# Substitutions at an antibody interface with TusB

The target was protein TusB from Enterobacter sp.: MLHTLSHSPWHADIEGLLRMLGDGDELLLIQDGVLAAIDGGRFIEILNNAPIKVIALKDDIDARGLAGQISTKIDVVGYTDFVKLAIKHPTQMSW

The starting antibody Fv, numbered sequentially along each chain, was: VH: QITLKESGPTLVKPTQTLTLTCTFSGFSLSTSDIFVSWIRQPPGKALEWLASIFLDKYKFYNPSLKSRLTVTKDTSKNQVVLTMTNMDPVDTATYYCAREIERDSIYWGQGTLVTVSS VL: DIQMTQSPSSLSTSVGDRVTITCRASQDIDEQLAWYQQKPGKAPKLLIYDATSLRSGVASRFSGSGSGTDFTFTISSLQPEDVATYFCQQYLYDPLTFGQGTKLEIK

Folding the sequences together gives this model.
Amino acid sequence: MLHTLSHSPWHADIEGLLRMLGDGDELLLIQDGVLAAIDGGRFIEILNNAPIKVIALKDDIDARGLAGQISTKIDVVGYTDFVKLAIKHPTQMSW
Amino acid sequence: QITLKESGPTLVKPTQTLTLTCTFSGFSLSTSDIFVSWIRQPPGKALEWLASIFLDKYKFYNPSLKSRLTVTKDTSKNQVVLTMTNMDPVDTATYYCAREIERDSIYWGQGTLVTVSS
Amino acid sequence: DIQMTQSPSSLSTSVGDRVTITCRASQDIDEQLAWYQQKPGKAPKLLIYDATSLRSGVASRFSGSGSGTDFTFTISSLQPEDVATYFCQQYLYDPLTFGQGTKLEIK
């Protein structure tokens, strides 16, 4: 399953996201969801302790001026790789 | 109506351990994903964040004070507890607890003044 | 740690005047900034969150603007009950950090 976080982690159900994680699931951060990937923020500490691969959309990072502030443990992808993730997972959940 | 109340000693001697309790009314700590934070304010100075707790196990501490701080949650008593070791006169401050659901929904306790002196 | 530099440190002005307070972050915090009001002996009261969003129940004369490193808080027409200390807080990075405050008084 592909989980997509599009809202600020301060305004999203992070507990619900963590409960719904399954084997092979991935988390895609888009829009304000990229705020969860900030190196030195509290939400990246929460995500790093969860058994999930986390990916963030480069365009949304750049639009917010955050390019130098993203955790190096997060894969940053362009639109082409974003489309491949959407195709790879037959089911998706939005947060 | 949601309320928070800080309780604990108002006078502490240097080197002693401070234990502060934040008691919630009108809300159950077992029912939602919230941050509970401890923040202090020395007289006439800026607020300083001390610690936060999320989902019982995610604990965040101010790095400058991390070795002295412990935050825990007791859902059976509807309380969050802060312990701060090796108190010093510079730790004299008003101590607040605060509850955050989202950035637009924050509730503060009234604060408790803790004085550290011989 | 992110330093929050607030200006001015104090301000004395008249009822009905426009009040402007600035806050500068030592690095880019996007829009992750709150403005608080604190009266003597009281806990802080949240006015503005996410840099520009007015908290429900807060008077419309209060507003915020800015993103990145430079932020502005405005009272469009000062009222007697607005005498307080105002400060910003960033919440993008831990430790959460606060400005030193601006003491607002009426002439």

All structures and binding effects here are model predictions, not experimental findings.

## The heavy-chain and light-chain contact loops

With heavy-chain F35Q/Y58V and light-chain D50Y in place, the binder was predicted to bind far worse than the starting design, which remained the baseline. Heavy-chain F35 had packed against target W10, R42 and F43, whereas glutamine reached only R42, adding a hydrogen bond. The valine still met target I46, and the new tyrosine traded a hydrogen bond to target H11 for one to D32. Lost aromatic packing may have mattered, but no substitution was isolated.

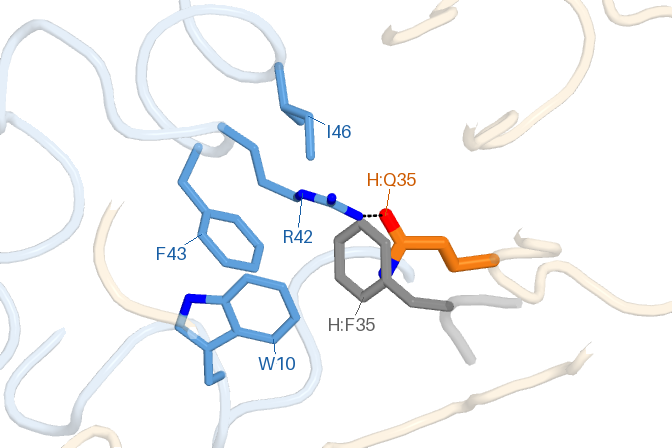
Heavy-chain F35Q beside target W10, R42, F43 and I46, with the old side chain gray, the new one orange and target residues blue. Each close-up shows one of several predicted models, with close polar atoms joined by dashes; the text goes by what most predictions agree on, which may be fewer bonds.

Owing to light-chain L92Y, the modelled complex weakened greatly. Leucine had rested against target I38, and with tyrosine the binder could not be placed reliably, perhaps because the ring did not fit.

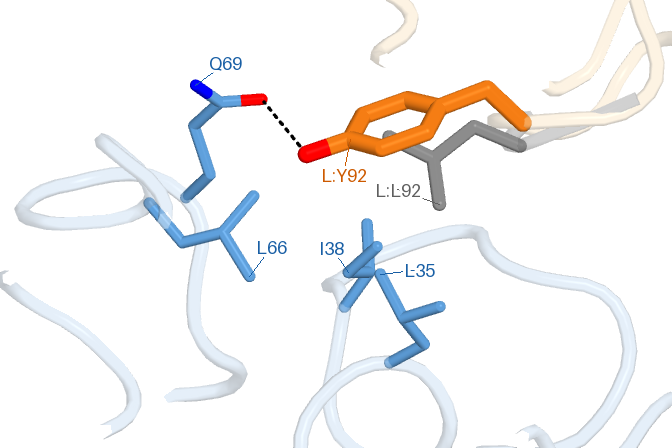
Light-chain L92Y near target L35, I38, L66 and Q69.

If heavy-chain L55Y went ahead, the baseline was expected to remain the better binder. Leucine had packed against target E15, which tyrosine only grazed. Added packing by other heavy-chain residues apparently did not compensate.

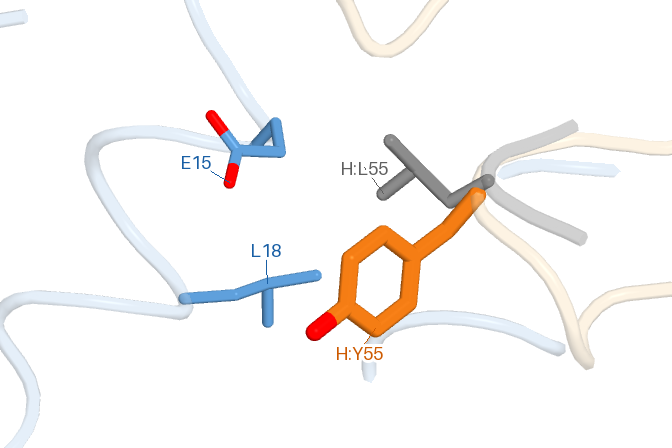
Heavy-chain L55Y near target E15 and L18.

With heavy-chain L55V, predicted binding was about the same, and the baseline stood. Valine preserved the contact with target E15, suggesting that a smaller aliphatic group could cover the glutamate's nonpolar stem.

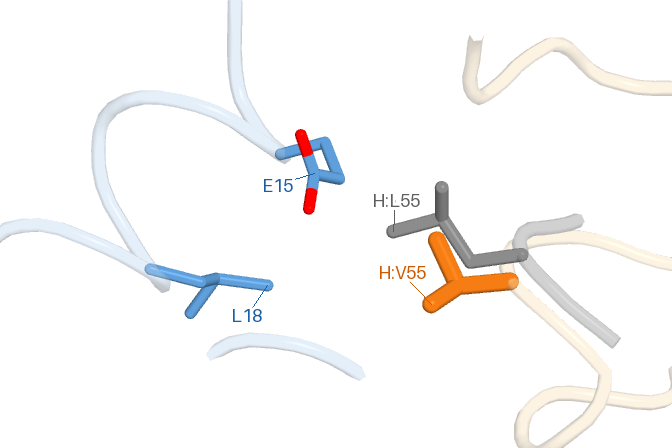
Heavy-chain L55V near target E15 and L18.

Light-chain Q32F weakened the predicted complex severely. Glutamine had lain against target L35, but the phenylalanine variant had no dependable pose. A hydrophobic neighbor evidently did not guarantee that a ring would be tolerated.

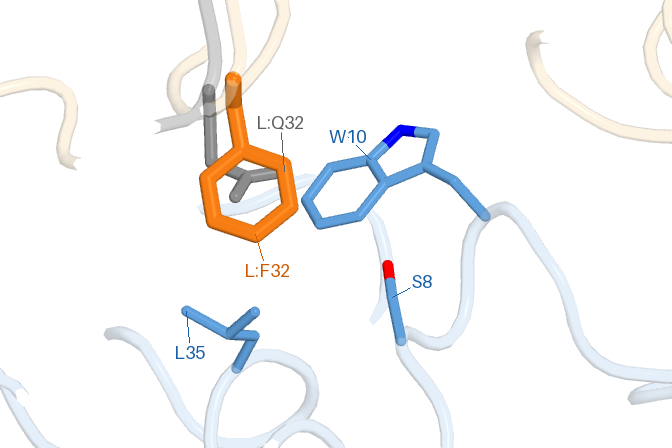
Light-chain Q32F near target S8, W10 and L35.

## Around target G40 and R42

With light-chain Y93L, the variant was expected to roughly match the baseline, which was kept. Leucine retained the packing against target I38 and G40 but lost tyrosine's hydrogen bond to Q69. Light-chain Q27 and the backbone of D28 bonded to target Q69 instead, possibly making up the difference.

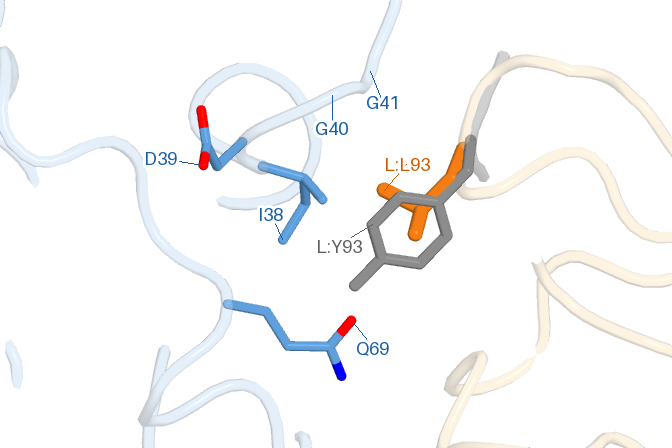
Light-chain Y93L near target I38, G40 and Q69.

Carrying heavy-chain F35Y, the binder was predicted to bind worse. The ring kept target R42 and F43 but exchanged W10 for I46, while light-chain L96 lost target R42. The added hydroxyl may have shifted the ring unfavorably in this background.

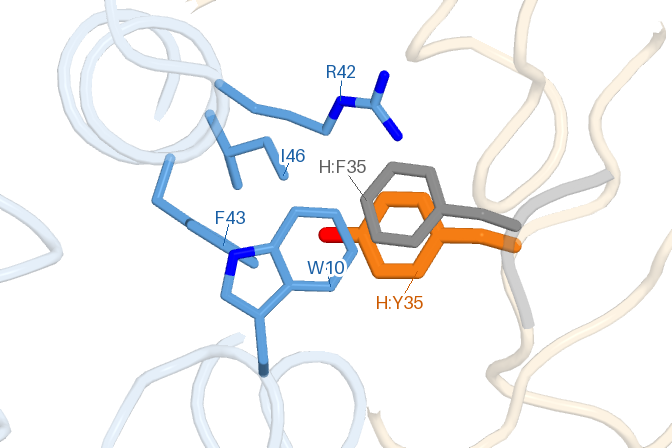
Heavy-chain F35Y among target W10, R42, F43 and I46.

After heavy-chain F54L/R103V and light-chain Y93Q, the modelled complex stayed about as strong, and the baseline was unchanged. Heavy-chain F54 had packed against target I14 and I46, whereas leucine merely brushed I46. The valine kept target W10, formed a backbone hydrogen bond with it and reached H11. The glutamine still covered target I38 and G40, bonding to the D39 backbone instead of Q69. Gains and losses may have cancelled.

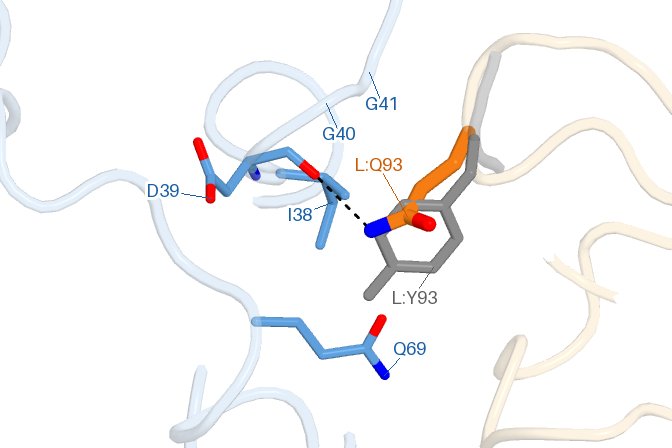
Light-chain Y93Q near target I38, D39, G40 and Q69.

If heavy-chain F35P/R103M and light-chain D94E went ahead, predicted binding would roughly equal the baseline's, so they were not adopted. Proline gave up phenylalanine's contacts, and methionine left target W10, which heavy-chain I101 picked up. Glutamate preserved aspartate's salt bridge to target R42 and backbone hydrogen bond with G40. In this combination, the heavy-chain F35 ring appeared dispensable.

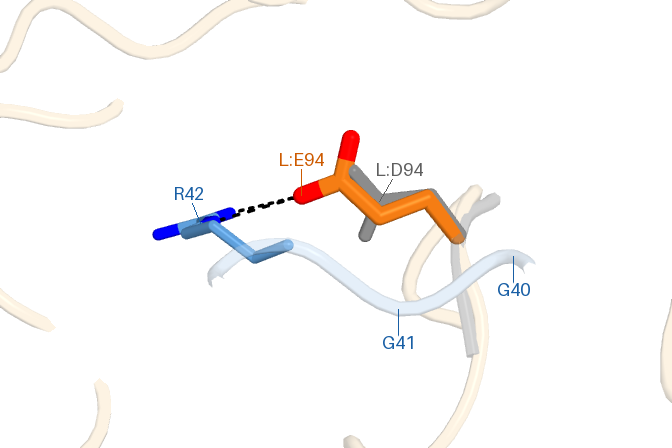
Light-chain D94E beside target G40, G41 and R42.

With light-chain D94I in place, predicted binding was worse. Isoleucine kept the backbone bond with target G40 and still lay against R42, but could not pair with its charge. Target R42 also lost its hydrogen bond to heavy-chain S52, although it gained a salt bridge to heavy-chain E100. Together with the preceding variant, this suggested a preference for a carboxylate at light-chain position 94.

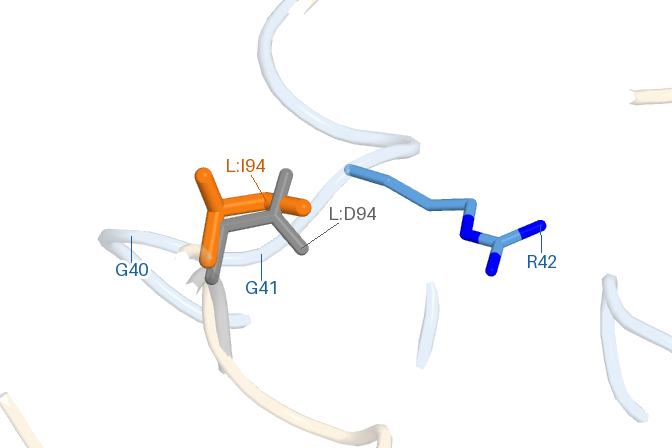
Light-chain D94I beside target G40, G41 and R42.

## Around target W10 and H11

Owing to heavy-chain E102R, the modelled complex strengthened slightly, and this variant became the baseline. Both side chains packed against target H11, so the contacts did not explain the gain. A positive charge may have better suited the nearby acidic target residues D13 and E15.

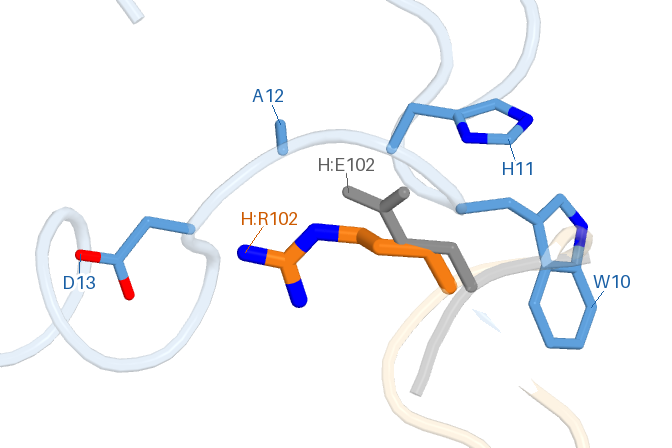
Heavy-chain E102R near target W10, H11, A12 and D13.

If heavy-chain D56E/R102G/R103P were added, the new baseline was expected to remain the better binder. Position 56 had no lasting target contact either way, and proline retained the packing against target W10 and H11. Glycine lost target H11 and only skimmed W10. That loss or altered loop flexibility could have been responsible.

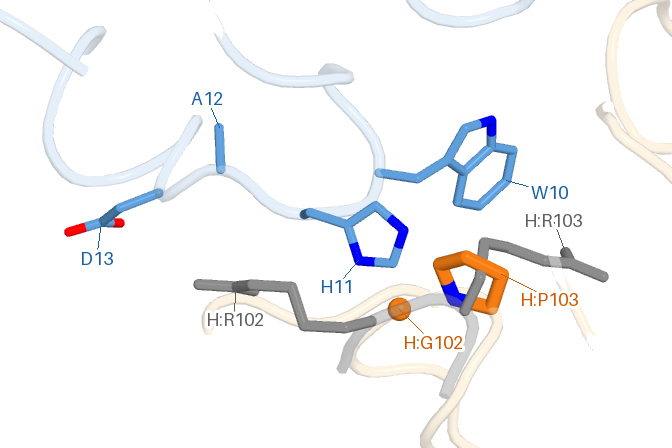
Heavy-chain R102G/R103P near target W10, H11, A12 and D13.

With heavy-chain F35Y retried alongside R102, predicted binding was about the same, and phenylalanine was retained. Tyrosine held target R42 and F43 but lost W10 and I46, while light-chain Y93 gained target D39. The cost of this substitution thus seemed to depend on the surrounding sequence.

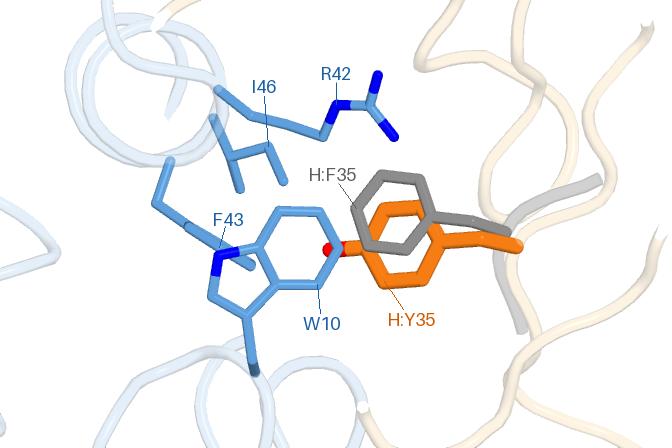
Heavy-chain F35Y among target W10, R42, F43 and I46.

## Heavy-chain CDR-H2, CDR-H3 and light-chain CDR-L1

Through heavy-chain F54W and light-chain D30N/E31K, the predicted complex strengthened, and all three entered the baseline. Tryptophan kept phenylalanine's contacts with target I14 and I46 and extended to E15 and L18, a largely hydrophobic helical surface suited to a broad ring. Light-chain position 30 still only grazed target L35 and R64, and position 31 made no stable contact. The wider packing was a plausible cause, but the light-chain substitutions also made the binder less negative, and the effects were not separated.

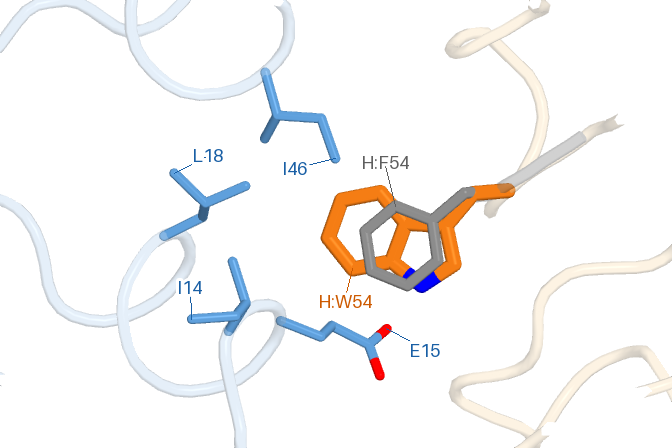
Heavy-chain F54W beside target I14, E15, L18 and I46.

With heavy-chain I106A added, the baseline was predicted to be outperformed, and this variant replaced it. Neither side chain steadily touched the target, so the effect was probably indirect. Heavy-chain E100 gained a salt bridge to target R42, and heavy-chain F35 gained target I46. Heavy-chain R102 moved from target H11 to W10, taking over packing from heavy-chain R103. The smaller residue may have let CDR-H3 settle differently.

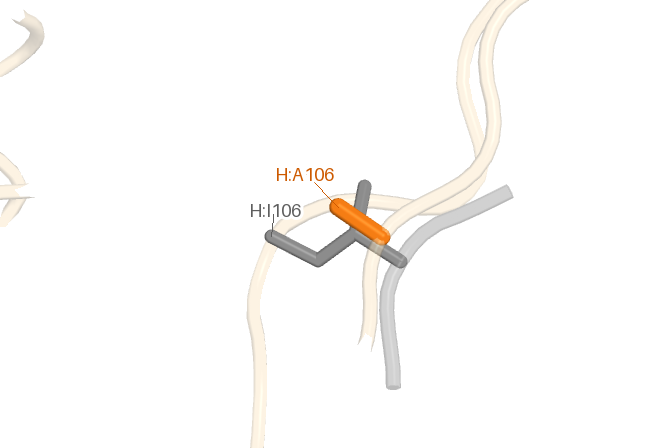
Heavy-chain I106A, with no target residue close enough to be drawn.

Given heavy-chain W54Y, the binder was predicted to bind far worse. Tryptophan had spanned target I14, E15, L18 and I46, whereas the tyrosine variant yielded no trustworthy arrangement. A smaller ring tipped with a hydroxyl may have suited that surface poorly, though no reliable contacts supported an explanation.

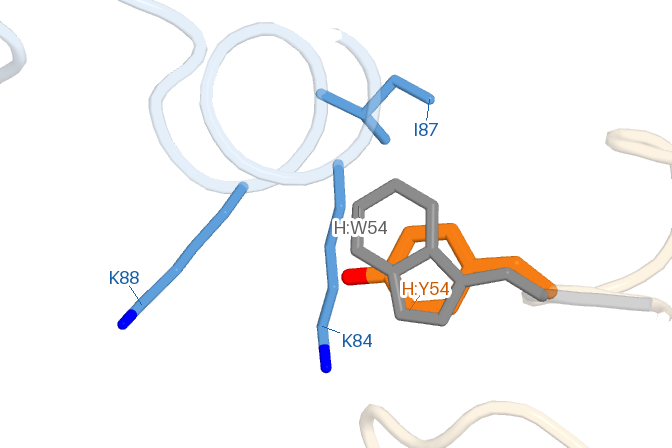
Heavy-chain W54Y, with the old binder laid onto the new pose and target K84, I87 and K88 drawn.

After heavy-chain L55H, the modelled complex held about as well as before, and leucine stayed. Histidine kept the packing against target E15 and added a hydrogen bond to it. Losses elsewhere, including the bond from heavy-chain R103 to the backbone of target A12, may have offset this.

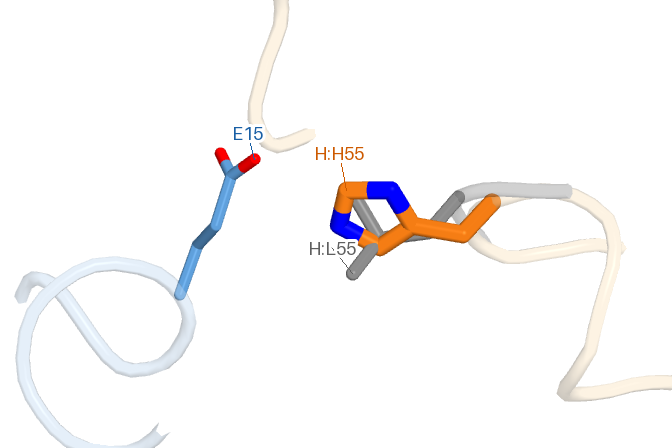
Heavy-chain L55H beside target E15.

If heavy-chain E100D/R102G and light-chain Q32N went ahead, the baseline was expected to bind better than the variant. Aspartate lost the salt bridge to target R42, and glycine lost both the packing against target W10 and a hydrogen bond to the A12 backbone. Asparagine scarcely reached target W10, which glutamine had packed against. Every shortened side chain lost contact, so none could be blamed alone.

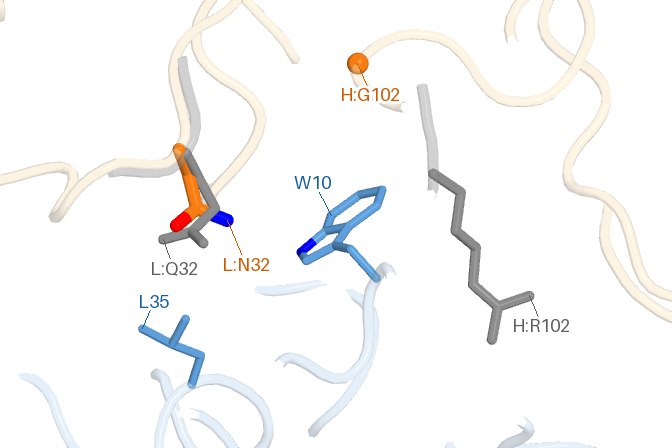
Heavy-chain R102G and light-chain Q32N near target W10 and L35, with the old binder laid onto the new pose.

With heavy-chain Y58D in place, predicted binding was slightly worse, and the baseline stood. Tyrosine had leaned on target I46, which aspartate hardly reached. A short, charged group was probably a poorer partner for that hydrophobic residue.

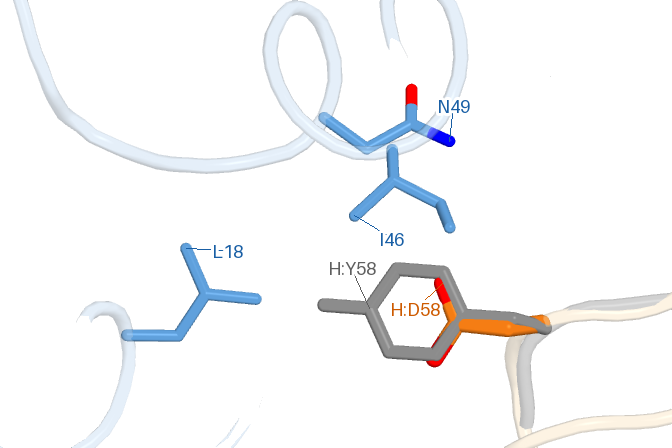
Heavy-chain Y58D near target L18, I46 and N49.

## The interface as a whole

The best design carried heavy-chain F54W/E102R/I106A and light-chain D30N/E31K. It was predicted to bind far better than the start, with a confidently modelled interface.

Its sequence was: VH: QITLKESGPTLVKPTQTLTLTCTFSGFSLSTSDIFVSWIRQPPGKALEWLASIWLDKYKFYNPSLKSRLTVTKDTSKNQVVLTMTNMDPVDTATYYCAREIRRDSAYWGQGTLVTVSS VL: DIQMTQSPSSLSTSVGDRVTITCRASQDINKQLAWYQQKPGKAPKLLIYDATSLRSGVASRFSGSGSGTDFTFTISSLQPEDVATYFCQQYLYDPLTFGQGTKLEIK

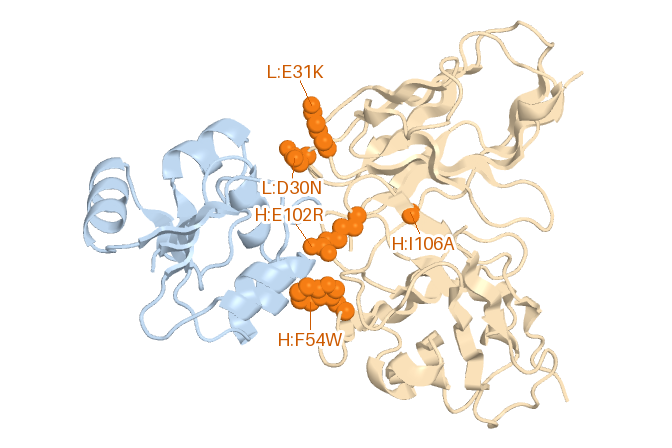
The final complex, with the target pale blue, the binder pale orange and side chains that differ from the start as orange spheres.

The predictions favored a binder that engaged three parts of TusB. On the helical surface of target I14, L18 and I46, they favored tryptophan at heavy-chain 54, supported by tyrosine at heavy-chain 58. Around target R42, they favored an acidic residue at light-chain 94, joined in the best design by heavy-chain E100, S52, F35 and F60. Along target W10 to A12, they slightly favored arginine over glutamate at heavy-chain 102, while alanine at heavy-chain 106 seemed to help that loop indirectly.

The predictions tolerated leucine, valine or histidine at heavy-chain 55, and side chains at light-chain 93 that still covered target I38 and G40. They most strongly disfavored phenylalanine at light-chain 32 and tyrosine at light-chain 92 or heavy-chain 54, along with the combination of heavy-chain F35Q/Y58V and light-chain D50Y. They also argued against tyrosine at heavy-chain 55, isoleucine at light-chain 94, and combinations that reduced heavy-chain 102 to glycine.